Scientist: A tryptophan stands out on one strand of this site on CutA, the divalent-cation tolerance protein from Thermoprotei. The binder is an antibody Fv, with its heavy chain (HC) and light chain (LC) each numbered sequentially.

The target is: MAALVVLVTAPKGDGTRIAKELLDGKVAACVNVIPGVHSSYWWEGKVEEAEEDLLIIKTTEEAYDRLEELIRRVHPYKVPEVLALRVERGLPEYLSWLEGSVSPRGQQAKA

The starting design is: VH: QVQLVQSGAEVKKPGASVKVSCKAFGYIFSFLALHWVRQAPGQGLEWVGWINPSSGDTNYAQKFQGRVTMTRDTSISTAYMELSRLRSDDTAVYYCARALSIRKAGLIWGQGTMVTVSS VL: DIQMTQSPSSVSASVGDRVTIACRASESIGIKLNWYQQRPGKAPQLLIYAASFLHSGVPSRFSGSGSGTDFTLTINSLQPEDFATYYCQQDFTERLTFGGGTKLEIK

Co-folded model of the target and the binder:
């Protein structure tokens, strides 16, 4: 079982909408939305700046392709930042809950 | 500011070929596709295909497969679309277009190149 | 390929009116829909991307809504310079497709 933390940036104020889409699509167990992110990045030879929201998405390796596909549908950027980090360790009860929440059968699960 | 500047109008006979150019200014050729779209007089917009300027990879609409070739010269930031075996119904304005950036979808457009095919 | 159906094909309206233009995709495209304005003899110009995001410099009387298969462009308080043809376009797939266009004529 492999949990992932996926980092996604979004336009200022749009992070909550995207988080709801991901939760409703059952491709994420939890999404934190951090407003007020100041982004600096290289684009076409210059440093550009933007105000953004950061989404911290908790999901599984097994759900990642479905997560990415849904992001392609609902994210307003042409090429959104979507970066997955493997969770090396976590609280076992949390990880169990996380896996159950993004399983196709998870909505009816009773321990 | 990104700007796409296209070559001038062309008049061709049926059976000939045409090669339209699109030079990018304020734009570093990247992985974002450069699209070609045409518009026959009084008609709507029709996608012809795209080229990835970095890799040279292409994708053509089925209608144009076998007649269109898209290329680029990265040293002069210029893309080309060549359409062969021209017919009168290929008469159209041909546009090049590209996404604004990785953070803004939607296309910015060149000024268009009128290609007239007549006997 | 994804077919885009746009309606109406033309509309006549007066300055100050509210105009709504519809666009339907043959399958779900999420929010990956763009709107363009094309004035006679000119290249299309971007109005709205990702269904509802207003392009820089576009007047706030323009708005877009929708997701999935059904989308609308709304022009509130129509102005004389809004005389143009409007196109929707999907970029959910790399193989772009356009609606047939809506010609807006101002009375």
């Amino acid at each position: 079982m492999a949990a992932l933390v996926v980092l996604v940036t979004a336009p200022k104020g749009d992070g909550t909408r995207i988080a709801k889409e991901l939760l409703d699509g059952k491709v994420a167990a939890c999404v934190n939305v951090i407003p007020g992110v100041h982004s600096s990045y290289w684009w076409e030879g210059k440093v550009e700046e933007a105000e953004e929201d950061l989404l911290i998405i908790k999901t599984t390796e097994e759900a990642y392709d479905r997560l990415e596909e849904l992001i392609r549908r609902v994210h307003p950027y042409k090429v959104p930042e979507v970066l997955a980090l493997r969770v090396e360790r976590g609280l076992p009860e949390y990880l169990s809950w996380l896996e159950g929440s993004v399983s196709p059968r998870g909505q009816q699960a009773k321990a | 500011q990104v700007q796409l500047v296209q070559s001038g109008a062309e008049v061709k006979k049926p059976g000939a070929s045409v090669k339209v150019s699109c030079k990018a200014f304020g734009y570093i050729f990247s992985f974002l596709a450069l699209h070609w779209v045409r518009q026959a007089p009084g008609q709507g917009l029709e996608w012809v295909g795209w080229i990835n300027p970095s890799s040279g990879d292409t994708n053509y609409a089925q209608k144009f497969q076998g007649r269109v070739t898209m290329t680029r010269d990265t040293s002069i930031s210029t893309a080309y679309m060549e359409l062969s075996r021209l017919r009168s119904d290929d008469t159209a304005v041909y546009y090049c277009a590209r996404a604004l950036s990785i953070r803004k979808a939607g296309l910015i457009w060149g000024q268009g190149t009128m290609v007239t095919v007549s006997s | 390929d994804i077919q885009m159906t746009q309606s109406p094909s033309s509309v006549s309206a007066s300055v100050g009116d509210r105009v709504t233009i519809a666009c339907r995709a043959s399958e779900s495209i999420g929010i990956k829909l763009n709107w363009y304005q094309q004035r006679p003899g000119k290249a299309p110009q971007l109005l709205i991307y990702a269904a509802s995001f207003l392009h820089s410099g576009v007047p706030s009387r323009f708005s877009g809504s929708g997701s999935g298969t059904d989308f609308t462009l709304t022009i509130n308080s129509l102005q004389p310079e809004d005389f143009a043809t409007y196109y929707c376009q999907q970029d959910f797939t790399e193989r772009l497709t356009f609606g047939g266009g809506t010609k807006l004529e101002i009375k």

Colleague: The structures are models, so every effect on binding is a computed prediction rather than a measurement. Each candidate is built on the incumbent, the best design so far, and compared with it.

Scientist: Take lysine in place of HC Tyr27 and phenylalanine in place of HC Ile28, in CDR-H1. The tyrosine grazes target Glu44, and the isoleucine rests against it. For binding, is this an upgrade or a downgrade?

Colleague: Neither; a predicted sideways move, so the starting design stays. Both new residues lie against Glu44, but the lysine forms no salt bridge, which may be why its charge brings no evident gain.

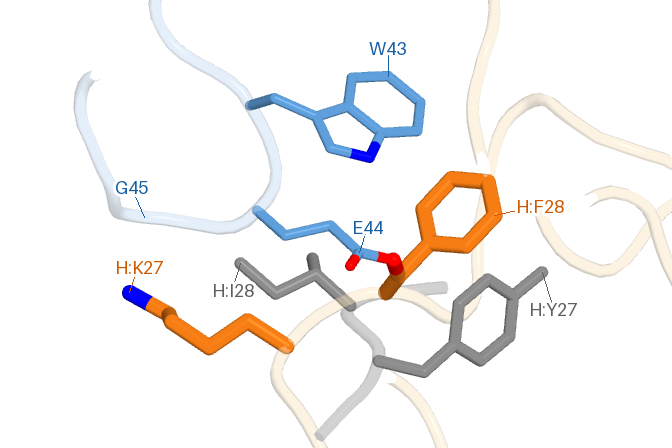
Lysine and phenylalanine in place of HC Tyr27 and Ile28 near target Trp43 and Glu44, with old side chains gray, new ones orange and target residues blue. Here and below, any dashes link polar atoms that lie close in one sampled model; only those that persist from model to model count as bonds in the text.

Scientist: In CDR-H3, HC Ile102 touches target Trp43 and Val79, and its backbone hydrogen-bonds to those of target Lys78 and Val79. Would proline in its place disrupt binding?

Colleague: No, it enhances predicted binding, and this becomes the incumbent. Those contacts persist, and the HC Leu100 backbone gains a hydrogen bond to Trp43. A more compact residue may let the loop settle better beside the tryptophan.

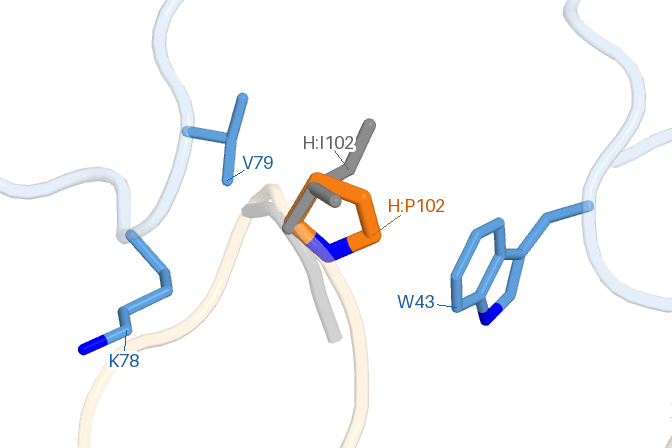
Proline in place of HC Ile102, with target Trp43, Lys78 and Val79.

Scientist: LC Ser28 hydrogen-bonds to target Arg73, and LC Phe92 leans on that same helix residue. Is isoleucine in place of Ser28, with tyrosine in place of Phe92, predicted to improve on the incumbent?

Colleague: No, roughly equal, and neither is kept. Isoleucine trades hydrogen bonding for packing against Arg73, while tyrosine keeps the ring contact and hydrogen-bonds to target Glu69. The loss and gain may cancel.

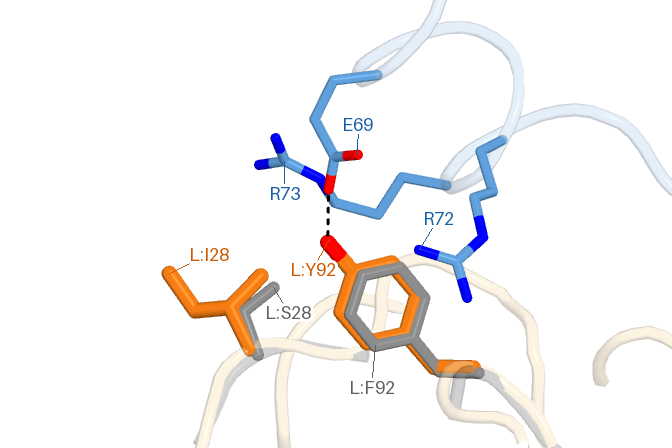
Isoleucine and tyrosine in place of LC Ser28 and Phe92, with target Glu69 and Arg73.

Scientist: LC Ala50, in CDR-L2, sits against target Pro76. Does leucine in its place improve recognition?

Colleague: No, predicted recognition worsens sharply. Leucine reaches target Tyr77 as well as Pro76, but LC Ser28 and Ile31 lose their backbone hydrogen bonds to target Arg73, and Ile31 leaves target Val74. The extra bulk probably pushes the light chain out of position.

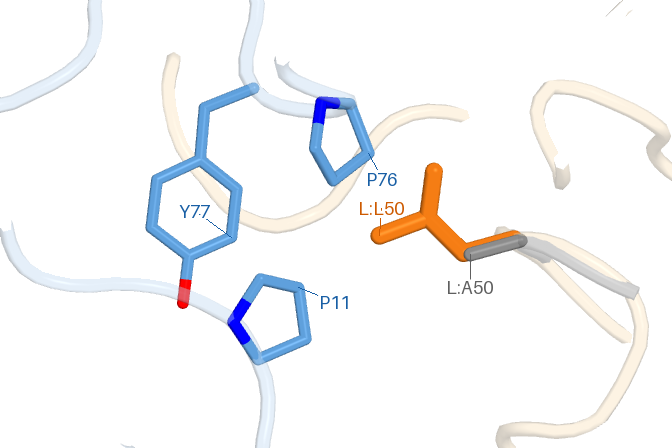
Leucine in place of LC Ala50 near target Pro76 and Tyr77, with the old binder laid onto the new pose.

Scientist: Assume histidine in place of HC Tyr27, which now rests on target Glu44, and valine in place of HC Pro102, which contacts target Trp43, Lys78 and Val79. Is binding predicted to drop?

Colleague: No, it's predicted to stay level, and the incumbent stands. Both keep their predecessors' contacts, though the HC Leu100 hydrogen bond goes. Valine is also smaller than isoleucine, so compactness may matter more here than proline's ring.

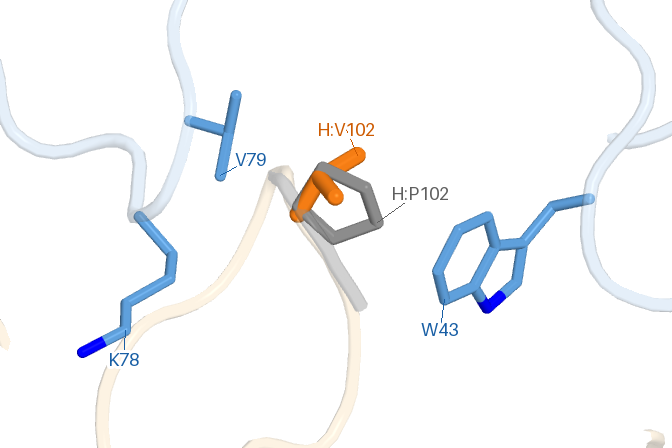
Valine in place of HC Pro102, with target Trp43, Lys78 and Val79.

Scientist: In CDR-L1, consider glutamine in place of LC Ile29 and histidine in place of LC Ile31. Ile29 only brushes target Arg73; Ile31 bonds to it backbone to backbone and touches target Val74 and Pro76. Upgrade or downgrade?

Colleague: A predicted downgrade. Glutamine remains peripheral, while histidine gives up Ile31's contacts to pack and hydrogen-bond with target Arg17. Leaving the nonpolar patch is a plausible cost, though the two mutations aren't separated.

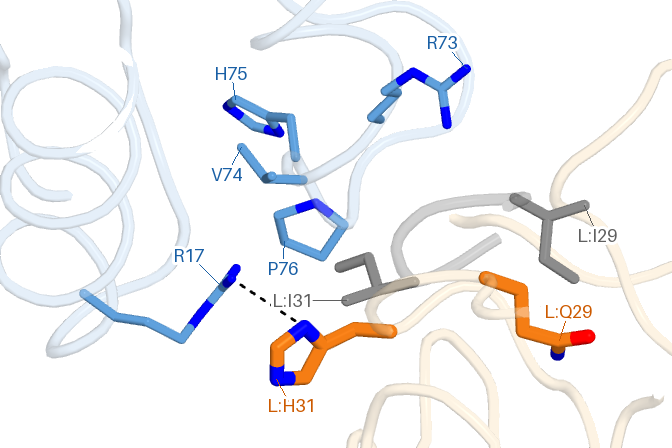
Glutamine and histidine in place of LC Ile29 and Ile31, with target Arg17, Arg73, Val74 and Pro76.

Scientist: Take glutamine in place of LC Ser28, tryptophan in place of LC Ile31 and tyrosine in place of LC Phe53. Ser28 and Ile31 hold the stretch around target Arg73, and Phe53 meets target Pro11 and Pro76. Would these disrupt binding?

Colleague: Yes, modelled binding suffers. Tryptophan keeps the backbone bond and spreads over target Arg17, Glu21 and Val74, and tyrosine hydrogen-bonds to target Asp14 and Arg17. But position 28 loses Arg73 and position 31 loses Pro76, which may outweigh those additions.

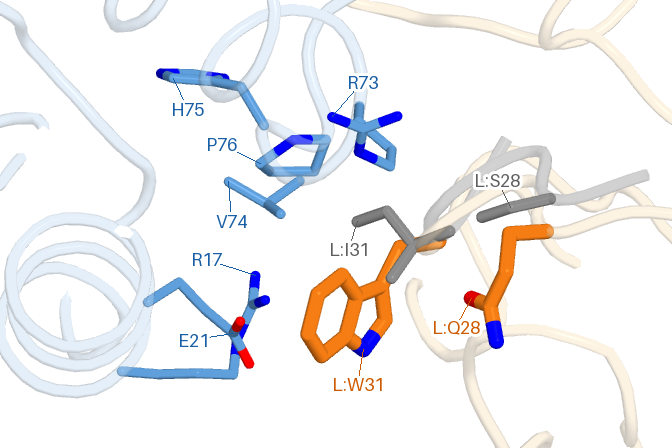
Glutamine and tryptophan in place of LC Ser28 and Ile31, with target Arg17, Glu21, Arg73 and Val74.

Scientist: What about tyrosine in place of LC Gly30, leucine in place of LC Phe92 and aspartate in place of LC Glu94? Gly30 skims target Arg73, Phe92 presses against it, and Glu94 has no lasting target contact. Is that a predicted improvement?

Colleague: Yes, an improvement, and all three carry forward. Tyrosine and leucine both lie against Arg73, although CDR-L1 loses some hydrogen bonds. HC Arg103 gains a salt bridge to target Glu81, and HC Lys104 a backbone bond to target Lys78. Covering Arg73's long side chain may help, but no single mutation can take the credit.

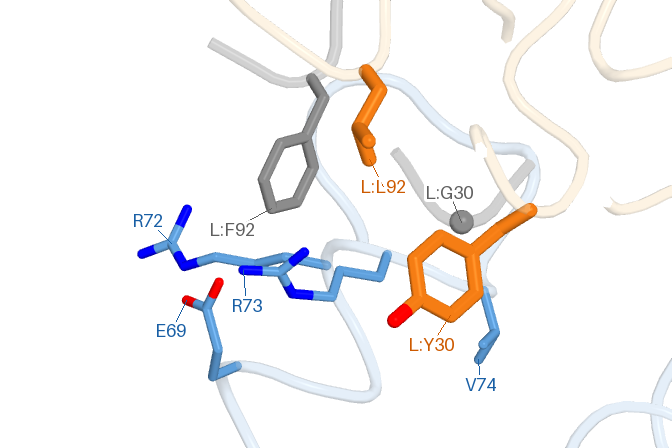
Tyrosine and leucine in place of LC Gly30 and Phe92, with target Arg72, Arg73 and Val74.

Scientist: Consider lysine in place of HC Tyr27, tyrosine in place of LC Ser52 and histidine in place of LC Phe53. Tyr27 touches target Glu44, Ser52 has no stable partner, and Phe53 covers target Pro11, Asp14 and Pro76. Does recognition improve?

Colleague: No; predicted recognition is unaffected, and none is kept. Lysine stays against Glu44, and tyrosine hydrogen-bonds to target Asp14 and Arg17. Histidine keeps Pro11 and bonds to Asp14 but loses Pro76. The polar gains may merely offset lost packing.

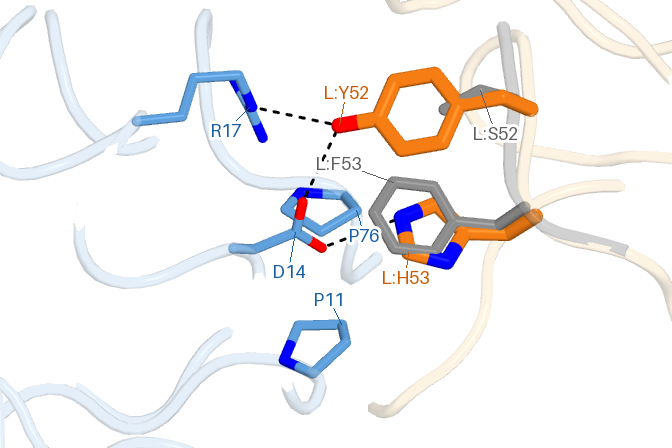
Tyrosine and histidine in place of LC Ser52 and Phe53, with target Pro11, Asp14, Arg17 and Pro76.

Scientist: Assume isoleucine in place of HC Ser101, which touches target Trp43, along with tyrosine in place of the unengaged LC Ser52. Is binding predicted to drop?

Colleague: No, it's predicted to rise, and both join the incumbent. Isoleucine spans target Trp43, Lys78 and Val79, while tyrosine hydrogen-bonds to target Arg17. HC Pro102 gains target Tyr41 but loses its backbone bond to Lys78, and HC Arg98 loses its salt bridge to target Glu44. Burying more nonpolar surface may explain the gain, though either mutation could contribute.

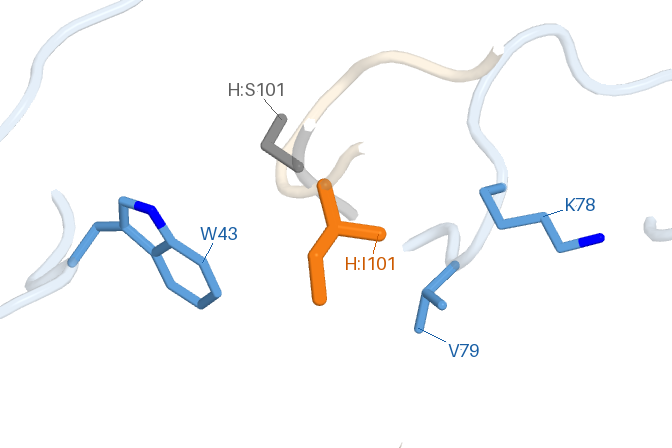
Isoleucine in place of HC Ser101, with target Trp43, Lys78 and Val79.

Scientist: LC Arg95, in CDR-L3, makes no consistent contact with the target. Is serine in its place an upgrade or a downgrade?

Colleague: Neither; the prediction is a sideways move, so arginine stays. Serine doesn't engage the target either, which probably explains the indifference.

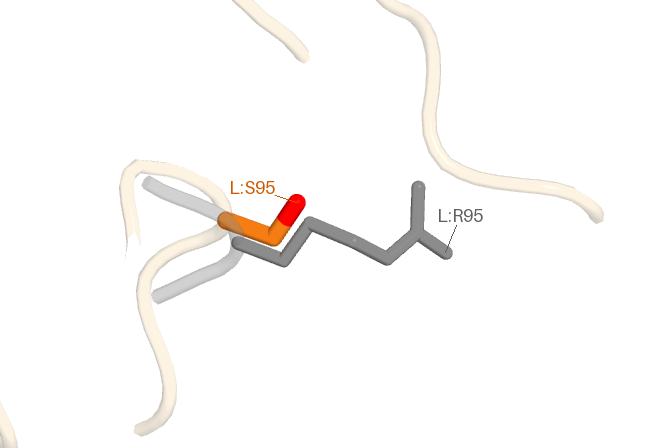
Serine in place of LC Arg95, with no target residue close enough to be drawn.

Scientist: LC Tyr52 now hydrogen-bonds to target Arg17. Would lysine in its place disrupt binding?

Colleague: No, predicted binding looks undisturbed, and tyrosine remains. Lysine forms a salt bridge with target Asp14 instead. Either one polar contact replaces the other, or neither contributes much.

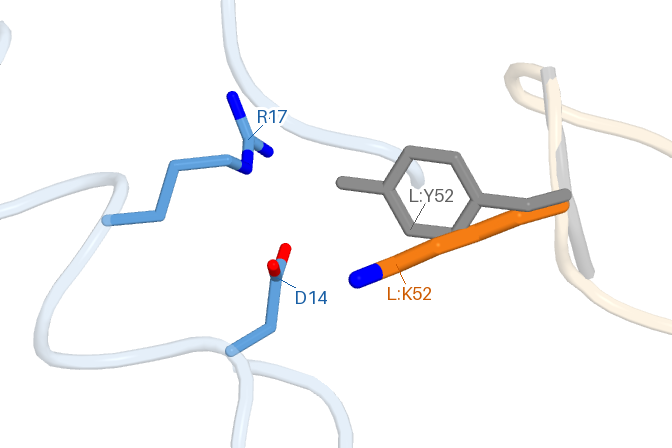
Lysine in place of LC Tyr52, with target Asp14 and Arg17.

Scientist: The framework residue LC Tyr49 just grazes target Pro76. Is phenylalanine in its place predicted to improve on the incumbent?

Colleague: No, roughly equal, so it isn't adopted. The ring still makes only glancing contact, suggesting that the hydroxyl does little here.

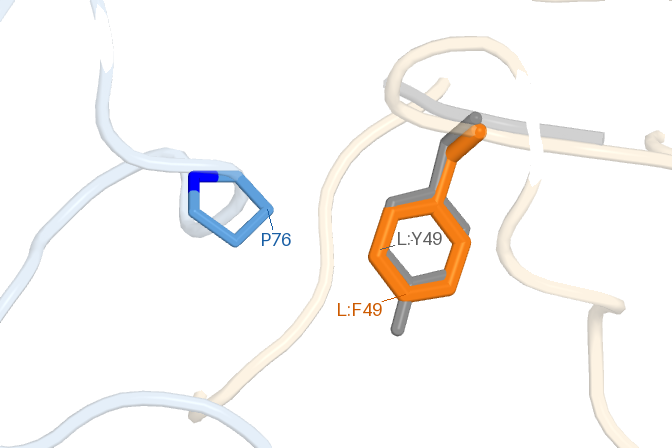
Phenylalanine in place of LC Tyr49, with target Pro76.

Scientist: HC Ile101 lies across target Trp43, Lys78 and Val79. Does threonine in its place improve recognition?

Colleague: No, predicted recognition worsens. Threonine keeps only Trp43, and the return of the salt bridge between HC Arg98 and target Glu44 doesn't compensate. Threonine is branched like isoleucine but shorter and polar, so this lone mutation suggests that nonpolar reach is what counts.

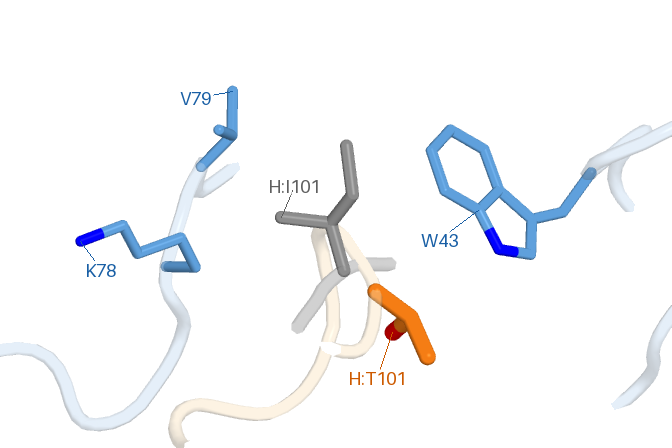
Threonine in place of HC Ile101, with target Trp43, Lys78 and Val79.

Scientist: HC Arg103 rests against target Tyr41, Tyr77 and Glu52, forming salt bridges with target Glu52 and Glu81. Assume histidine in its place. Is binding predicted to drop?

Colleague: Yes, it's predicted to drop. Histidine still meets the tyrosines but loses the salt bridges, probably because it is shorter and mostly uncharged. A new bridge from HC Lys104 to target Glu48 doesn't make up the difference.

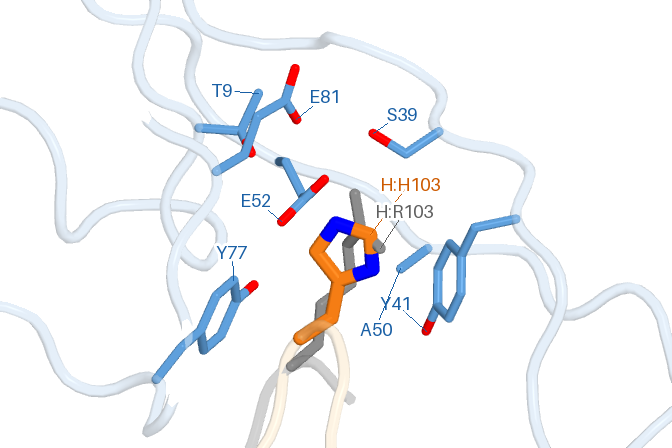
Histidine in place of HC Arg103, with target Tyr41, Glu52, Tyr77 and Glu81.

Scientist: And valine in place of HC Arg103, among those same target tyrosines and glutamates: upgrade or downgrade?

Colleague: A large predicted downgrade. Valine touches the tyrosines but offers the glutamates nothing, and HC Ile101 slips off target Lys78 and Val79. Losing both the charge pairing and the neighbouring packing may explain the size of the fall.

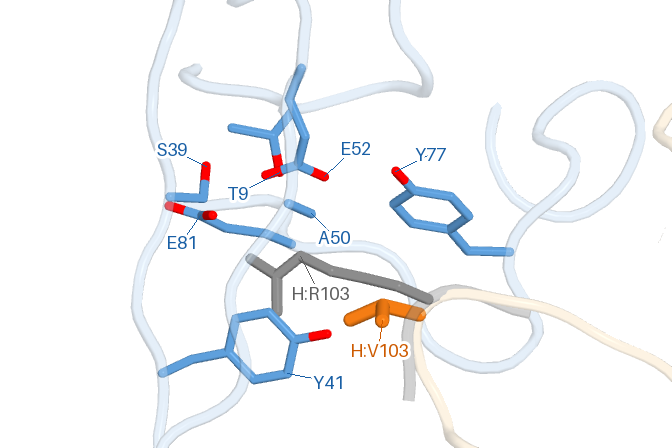
Valine in place of HC Arg103, with target Tyr41, Glu52, Tyr77 and Glu81.

Scientist: Which design is best overall?

Colleague: The incumbent carrying HC Ile101 and Pro102 with LC Tyr30, Tyr52, Leu92 and Asp94. It is predicted to bind far better than the start, and its interface is modelled with confidence.

Its sequence is: VH: QVQLVQSGAEVKKPGASVKVSCKAFGYIFSFLALHWVRQAPGQGLEWVGWINPSSGDTNYAQKFQGRVTMTRDTSISTAYMELSRLRSDDTAVYYCARALIPRKAGLIWGQGTMVTVSS VL: DIQMTQSPSSVSASVGDRVTIACRASESIYIKLNWYQQRPGKAPQLLIYAAYFLHSGVPSRFSGSGSGTDFTLTINSLQPEDFATYYCQQDLTDRLTFGGGTKLEIK

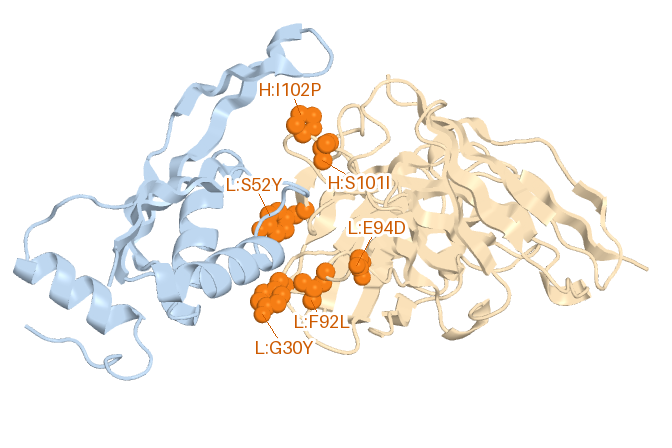
The whole final complex, with the target pale blue, the binder pale orange and side chains that differ from the start as orange spheres.

Scientist: What does this target want from a binder?

Colleague: In CDR-H3, the predictions favor arginine at HC 103, long enough to lie against target Tyr41 and Tyr77 while pairing with target Glu52 and Glu81. They favor a nonpolar side chain like isoleucine at HC 101, spanning target Trp43, Lys78 and Val79, and a compact residue such as proline at HC 102.

On the light chain, they favor a small residue at LC 50 against target Pro76, flanked by nonpolar LC Ile31 and Phe53. LC Tyr30 and Leu92 around target Arg73 are supported only as part of a combination. The mutations at HC 27 and 28 and at LC 49 and 95 make little apparent difference, and LC 52 accepts tyrosine or lysine.

They argue against bulk at LC 50, a short polar residue at HC 101 and giving up the salt bridges at HC 103. Aromatic rings at LC 31 also look unfavorable, though they appear only alongside other mutations.